# Designing an antibody Fv against ribosome-binding factor A

Target, ribosome-binding factor A from Bacteria candidate phyla: MQGKRLERVNQLIKEEISMLLQRELKDPRLGFVTVTEVDVTTDLKHAKVYVSVLGSEEQWASSFQALQSARGFVSNWLRRHLDLRATPEIAFRPDRSMEHAAHIQSLLAELRGKPDGERAEP

Starting Fv, numbered sequentially along each chain: VH: QVQLVQSGAEVKKPGASVKVSCKGSGYNFTSVFIHWVRQAPGQRLEWIGEIIVRKRKARYNQKFKGRVTLTVDISASTAYMELSSLRSEDTAVYYCARLHFLPASLDIWGQGTLVTVSS VL: DVVMTQSPLSLPVTPGEPASISCRSSQSVLDSYGNNFLNWYLQKPGQSPQLLIYGASNRASGVPDRFSGSGSGTDFTLKISRVEAEDVGVYYCMQSLQYPITFGQGTKVEIK

This is the structural model for those sequences.
Amino acid sequence: MQGKRLERVNQLIKEEISMLLQRELKDPRLGFVTVTEVDVTTDLKHAKVYVSVLGSEEQWASSFQALQSARGFVSNWLRRHLDLRATPEIAFRPDRSMEHAAHIQSLLAELRGKPDGERAEP
Amino acid sequence: QVQLVQSGAEVKKPGASVKVSCKGSGYNFTSVFIHWVRQAPGQRLEWIGEIIVRKRKARYNQKFKGRVTLTVDISASTAYMELSSLRSEDTAVYYCARLHFLPASLDIWGQGTLVTVSS
Amino acid sequence: DVVMTQSPLSLPVTPGEPASISCRSSQSVLDSYGNNFLNWYLQKPGQSPQLLIYGASNRASGVPDRFSGSGSGTDFTLKISRVEAEDVGVYYCMQSLQYPITFGQGTKVEIK
């Protein structure tokens, strides 16, 4: 079959959902969100869409309420923007890896004593 | 206010081409699809095609494939429909309409452009 | 192609009375999330179509509450609770789930 084909579908879905969330979905419950990964099944019937939210736990909760409400709209958006024979059913999943990375960096800074807070500024 | 303004009526001979413009204002032009629909005298509305403005990618009703081309000029906020090899049965009012993705409907329509094809 | 069939095709009405228009699709226009891709338009004499109802039952902005839509899947109804003179014109249903997008034949509503 083609891992390359699935990779391409994953990337196309990621790009379109990212565009939709950034520019078109005007739900006030939706905070600053980033699509980090898309994992579509080999039969193309289901797609897990991993989303990271920048903010508090309340912003995570409100953003995912908006995403759940929008699943049908997102699916229709994909069907119209992509030339797929069948549009996969969308499931949004939290991606906390960016929070883990930031938390780990904070812990490492504390363990070294306080490195200059602007250590060569990232 | 949100609106679509189309170019004026055209009279063409069979075999010629016509290009209808549709200028949008009052919204983010790149965030929508522009659809084209026609209505021949006494007939139902007929979908011609759509263009994804952001991607400049068109999808056509197979009935018109090979004769219709949809394009956009983003800097001018204008969509175009060109229909070639005109026949008398192409005489109709041609509408542009936007599909705003949030309600997934054709919510704003242009005023229509009468194209008359006669020998 | 999904065929949209409206009934009646001509609907003479008395002002103040209710009106009802049926639309049937040859295939379901309901997606797996429970959304009906069925819209209603009014084309008043000499004008372009204007959106009345989207998603089978949601009134578009500025549309009076005497207009209501109902139905799901393949059978849909547009109702006008009290017809007014300004409501005359041709009403179209449209499905937007399947390509090509298709319209019903139209229902001409006129004052008798």

All structures and binding outcomes here are computed predictions, not laboratory measurements.

## Contacts from CDR-L1 and CDR-H2

Problem 1. In the starting design, our first reference, light Asn35 grazes target Gly72. What happens to binding with light N35H?

Solution. Predicted binding decreases, and no reliable pose emerges. The histidine ring may fit poorly against the target helix, though so faint a contact explains little.

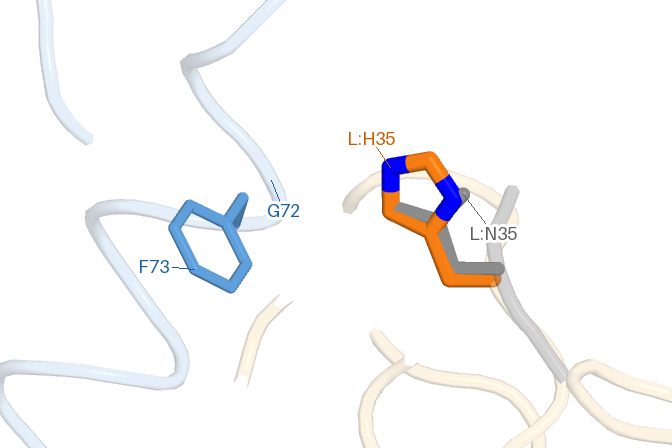
Light N35H overlaid on the reference pose near target Gly72 and Phe73, with the old side chain gray, the new one orange and target residues blue. Only one of the repeated predictions is pictured each time, with dashes for its possible hydrogen bonds; the discussion ignores those that don't recur across predictions.

Problem 2. Heavy Ile52 rests against target His81. How would a binder carrying heavy I52L fare?

Solution. Likely worse than the reference. Its placement is uncertain, but since both side chains are hydrophobic and equal in size, branching probably matters here.

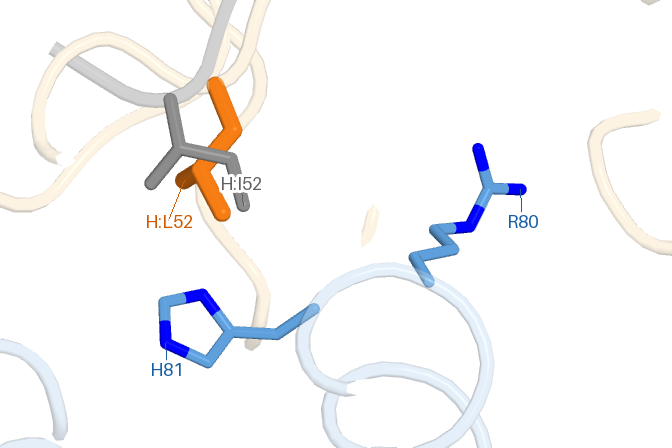
Heavy I52L beside target Arg80 and His81.

## CDR-H3 and the light-chain loops

Problem 3. Heavy Phe101 contacts target Leu20, Glu24, Leu25, Phe73 and Trp77, while light Tyr99 packs against and hydrogen-bonds to target Arg80. Does heavy F101Y + light Y99T gain or lose affinity?

Solution. It is predicted to lose affinity, with no dependable pose. Threonine may be too short to reach target Arg80, but this trial cannot separate the swaps.

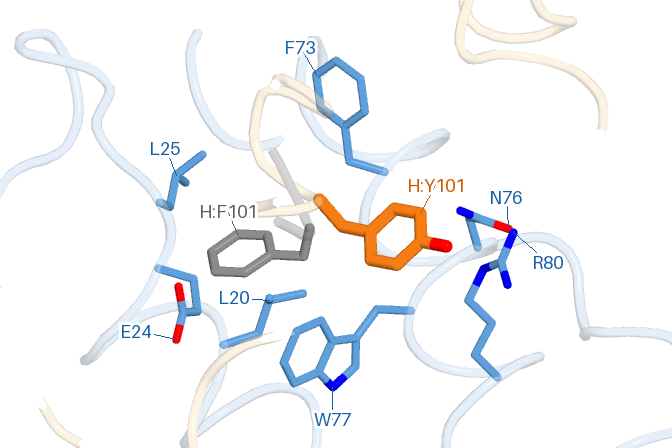
Heavy F101Y among target Leu20, Leu25, Phe73 and Trp77.

Problem 4. Heavy Phe101 lies on that same largely hydrophobic patch. Is complex formation favored or disfavored by heavy F101L?

Solution. Disfavored, in the prediction, and the new contacts are unresolved. Leucine probably covers the patch less fully than an aromatic ring.

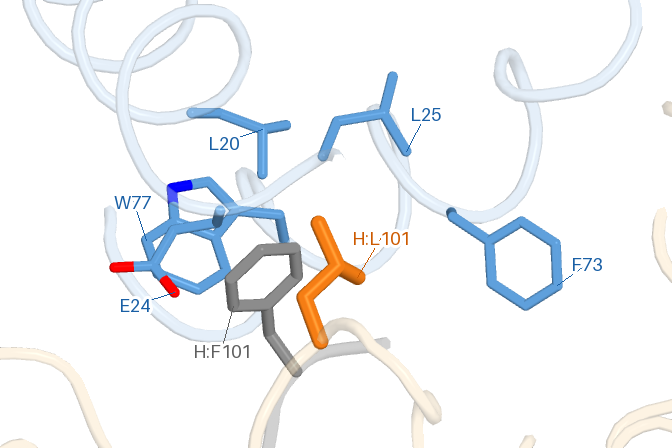
Heavy F101L among target Leu20, Leu25, Phe73 and Trp77.

Problem 5. Heavy Pro103 makes no consistent contact with the target. What does heavy P103G do to binding?

Solution. Predicted binding increases, and this variant becomes the reference. The glycine only brushes target Phe73, but light Tyr54 now packs there, and heavy Leu99 trades target Arg80 for Trp77. Removing proline's backbone constraint may let the loop settle better.

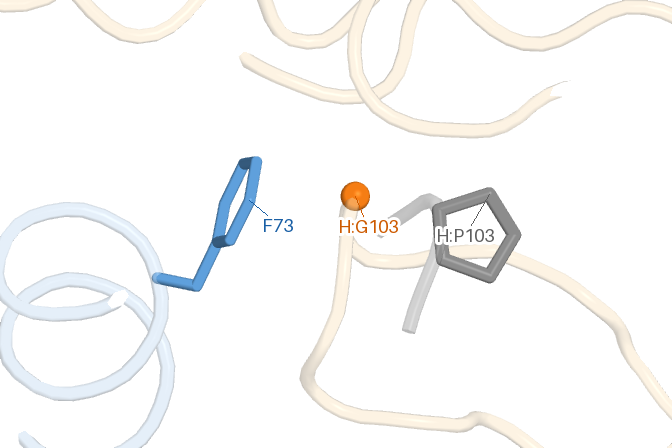
Heavy P103G near target Phe73.

Problem 6. The backbone of light Leu97 hydrogen-bonds to target Arg79. How would light L97E fare?

Solution. Likely far worse than the reference, with no trustworthy pose. The contacts do not explain this, since glutamate could make the same backbone bond. A nearby arginine does not guarantee that an acid will help.

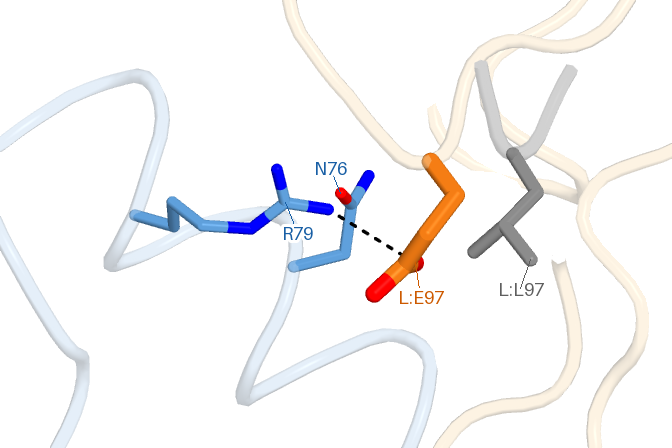
Light L97E near target Asn76 and Arg79.

Problem 7. Light Tyr33 lies against target Arg71, Gly72, Ser75 and Glu89 and hydrogen-bonds to the Ile90 backbone. Light Asn35 now meets target Phe73 and bonds to the Ser69 backbone. Does light Y33H + N35R gain or lose affinity?

Solution. It loses a great deal of predicted affinity and cannot be placed reliably. Histidine may lack tyrosine's reach, or arginine may crowd the helix.

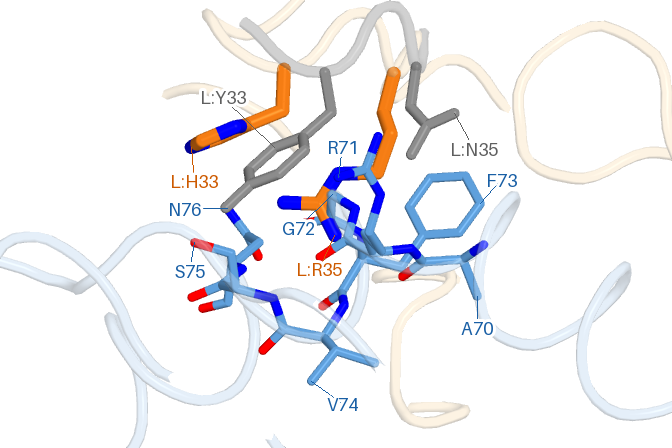
Light Y33H + N35R overlaid on the reference pose beside target Arg71, Gly72, Phe73 and Ser75.

## CDR-H1 and CDR-H3

Problem 8. Heavy Phe33 leans on target Trp77, Arg80 and His81. Does heavy F33E favor or disfavor the complex?

Solution. The modelled complex is favored, and the swap is carried forward. Glutamate forms a salt bridge with target Arg80 and hydrogen-bonds to His81 while still packing against it. Target Arg80 also gains a bridge to heavy Glu50 and loses its bond to the light Ser96 backbone. Complementary charge seems to suit this site better than a nonpolar ring.

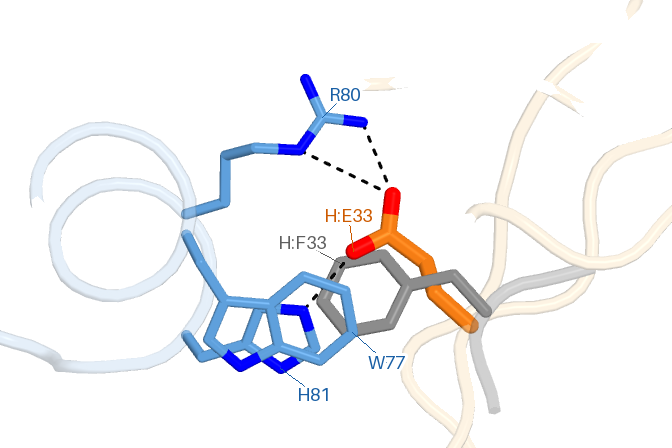
Heavy F33E with target Trp77, Arg80 and His81.

Problem 9. Heavy Leu99 touches target Trp77, and its backbone hydrogen-bonds to target Arg23. Heavy Phe101 sits against target Leu20, Phe73, Val74 and Trp77. What happens to binding with heavy L99G + F101Y?

Solution. Predicted binding increases, and both swaps join the reference. Glycine keeps the backbone bond, and tyrosine keeps the ring's partners. Heavy His100 gains packing and a backbone hydrogen bond with target Leu25, while heavy Lys55 leaves target His81. The loop may be seated better, though neither swap can be credited alone. Tyrosine's acceptance here casts suspicion on light Y99T in trial 3, albeit in a different background.

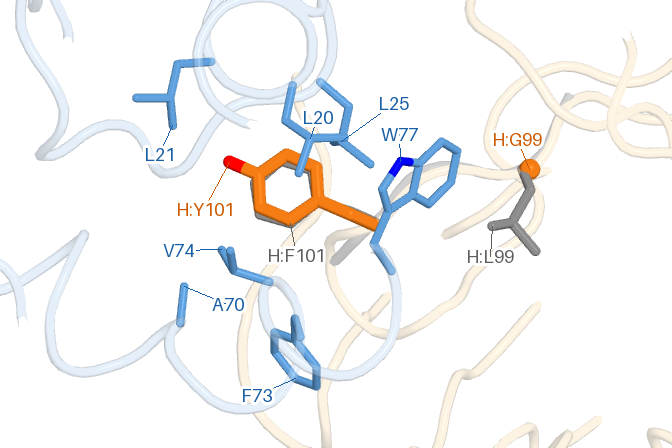
Heavy L99G + F101Y with target Leu20, Leu25, Phe73, Val74 and Trp77.

Problem 10. Heavy Ser105 only skims target Leu25. How would the binder fare with heavy S105N?

Solution. Likely far worse than the reference, and without a clear pose. A larger side chain might disturb the loop, but the contacts leave so large a drop unexplained.

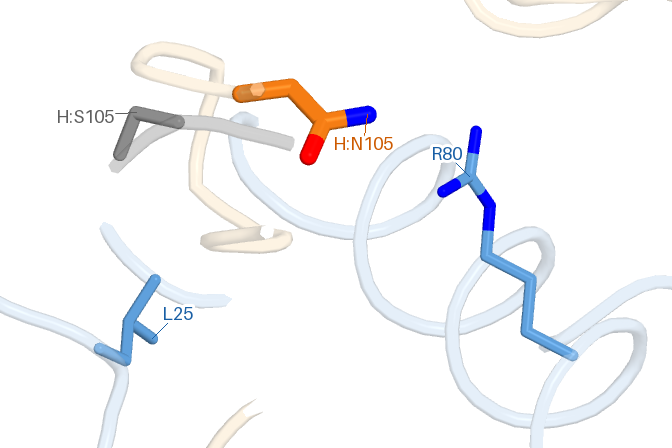
Heavy S105N with target Leu25 and Arg80.

Problem 11. Heavy Glu33 pairs with target Arg80, hydrogen-bonds to His81 and packs against Trp77 and His81. Does heavy E33Y gain or lose affinity?

Solution. Predicted affinity falls steeply, and no convincing pose remains. Tyrosine cannot form the salt bridge, again suggesting that this position prefers an acid to a ring.

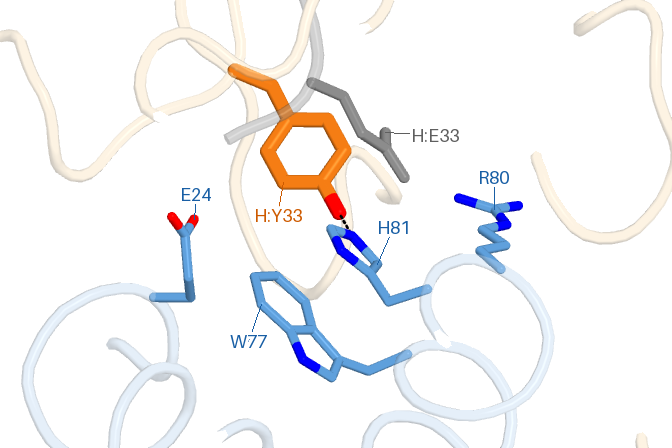
Heavy E33Y with target Trp77, Arg80 and His81.

Problem 12. Heavy His100 contacts target Arg23 and Leu25, hydrogen-bonding to the latter's backbone. Heavy Leu102 rests on target Leu25 and Lys26. Is complex formation favored or disfavored by heavy H100S + L102Q?

Solution. Disfavored, as modelled. Both new side chains make only glancing contacts. Heavy Val32 and Arg59 gain contacts, but heavy Lys55 and Arg98 lose their salt bridges to target Asp83 and Glu24, respectively. Together the polar replacements probably give up useful packing around target Leu25.

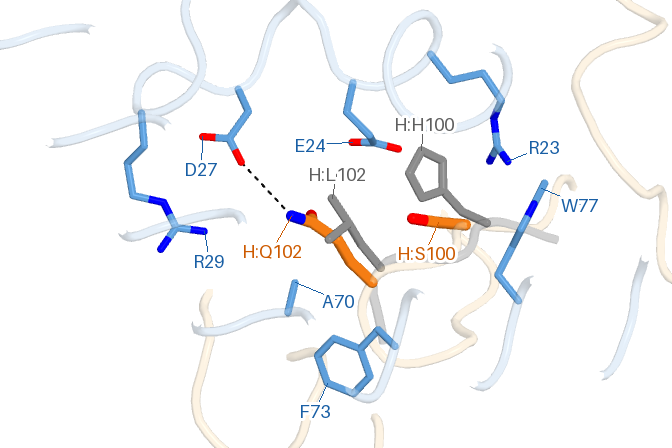
Heavy H100S + L102Q near target Arg23, Glu24, Asp27 and Phe73.

## CDR-H2 and the target's Arg23–Lys26 loop

Problem 13. Heavy Lys55 forms a salt bridge with target Asp83, and light Tyr54, in the framework, lies against target Leu25. What does heavy K55L + light Y54H do to binding?

Solution. Predicted binding decreases sharply, leaving the pose undetermined. Leucine cannot pair with an acid, and histidine offers less hydrophobic surface; either or both could be responsible.

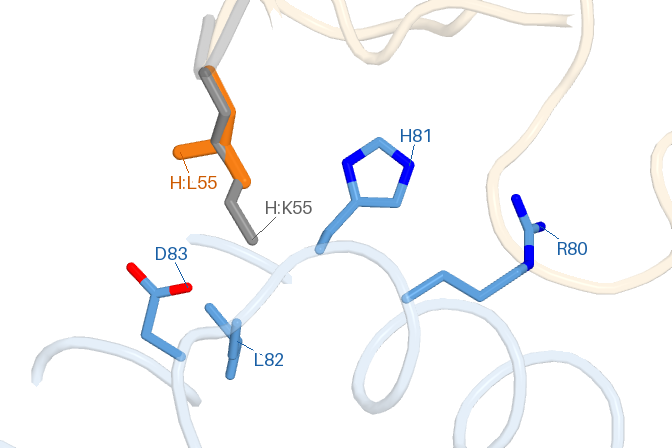
Heavy K55L overlaid on the reference pose near target His81 and Asp83.

Problem 14. Heavy Arg54 forms a salt bridge with target Glu16, and heavy Leu102 contacts target Leu25 and Lys26. How would heavy R54Q + L102Y fare?

Solution. Likely far worse than the reference. The binder shifts: glutamine just reaches target Met19, while tyrosine lodges among target Leu21, Glu24, Ala70, Phe73 and Val74. Heavy Glu33 gains a bridge to target Arg23 but leaves His81, and heavy Lys55 parts from target Asp83. The new contacts apparently cannot repay those lost, though neither swap is tested alone.

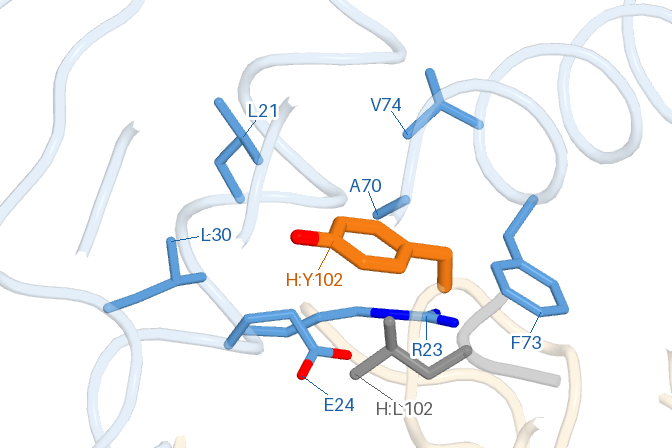
Heavy L102Y among target Leu21, Glu24, Ala70, Phe73 and Val74.

Problem 15. Heavy His100 engages target Arg23 and Leu25. Does heavy H100G gain or lose affinity?

Solution. A large loss of affinity is predicted. Glycine makes no lasting contact, and the pose moves. Heavy Leu102 reaches target Leu20 and Phe73, heavy Lys55 switches from target Asp83 to Glu16, and heavy Ser31 and Glu33 lose hydrogen bonds. The histidine probably holds the interface in register.

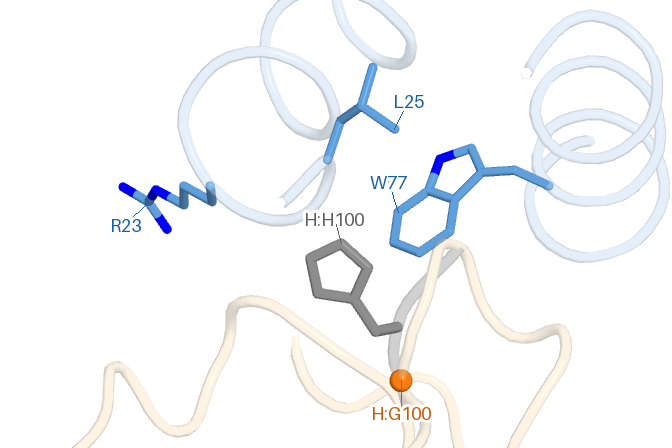
Heavy H100G near target Arg23, Leu25 and Trp77.

Problem 16. Heavy Val32 grazes target Arg23, while heavy His100 packs there and bonds to the target's Leu25 backbone. Does heavy V32Q + H100M favor or disfavor the complex?

Solution. The complex is strongly disfavored in the prediction, with no reliable pose. Methionine probably cannot replace histidine's hydrogen bond, although the glutamine may also contribute.

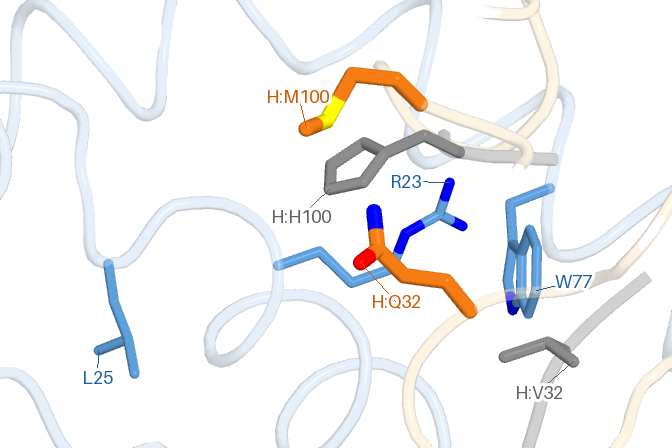
Heavy V32Q + H100M near target Arg23, Leu25 and Trp77.

## The light chain along the target helix

Problem 17. Light Asn35 hydrogen-bonds to the backbone of target Ser69, Gly72 and Phe73, packing against the latter two. Light Tyr99 rests on target Arg80. What happens to binding with light N35R + Y99L?

Solution. Predicted binding decreases greatly, and the new contacts cannot be assigned. Arginine may be too long for asparagine's niche, but losing the tyrosine ring could matter too.

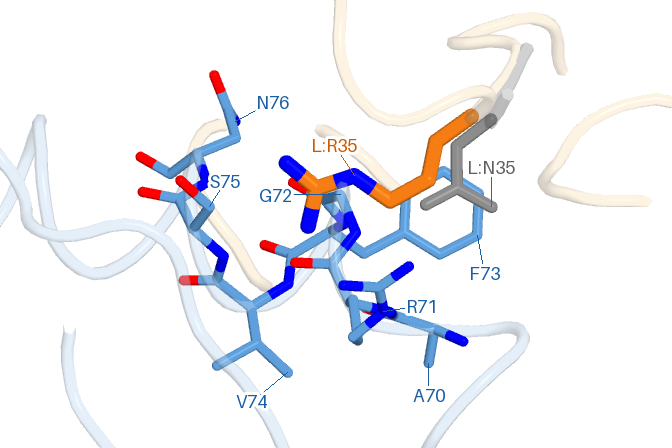
Light N35R overlaid on the reference pose beside target Gly72 and Phe73.

## The whole interface

The best design carries heavy F33E + L99G + F101Y + P103G. Its interface is confidently modelled, and it is predicted to bind far better than the start.

Final sequence: VH: QVQLVQSGAEVKKPGASVKVSCKGSGYNFTSVEIHWVRQAPGQRLEWIGEIIVRKRKARYNQKFKGRVTLTVDISASTAYMELSSLRSEDTAVYYCARGHYLGASLDIWGQGTLVTVSS VL: DVVMTQSPLSLPVTPGEPASISCRSSQSVLDSYGNNFLNWYLQKPGQSPQLLIYGASNRASGVPDRFSGSGSGTDFTLKISRVEAEDVGVYYCMQSLQYPITFGQGTKVEIK

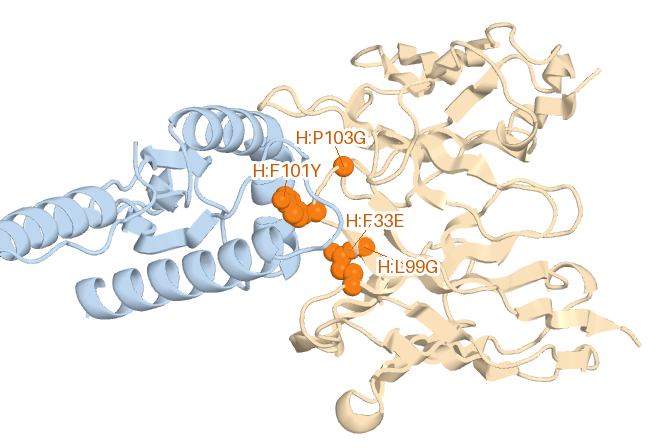
The final complex, with the target pale blue, the binder pale orange and side chains that differ from the start as orange spheres.

The predictions favor an aromatic ring at heavy 101 against target Leu20, Phe73, Val74 and Trp77, and an acid at heavy 33 facing target Arg80 and His81, supported by heavy Glu50 and Ile52. They favor heavy His100 and Leu102 on the target loop around Leu25, with glycine at heavy 103 and, alongside heavy Tyr101, at heavy 99. Basic heavy Arg54, Lys55 and Arg98 complement target Glu16, Asp83 and Glu24. Along the target helix, the preferred light chain offers the rings of Tyr33, Phe37 and Tyr99 and the compact amide of Asn35.

The predictions argue against a ring at heavy 33, leucine at heavy 52 or 101, replacing heavy His100 and enlarging light Asn35. They also disfavor heavy S105N and light L97E, so a side chain that hardly meets the target is not necessarily free to change.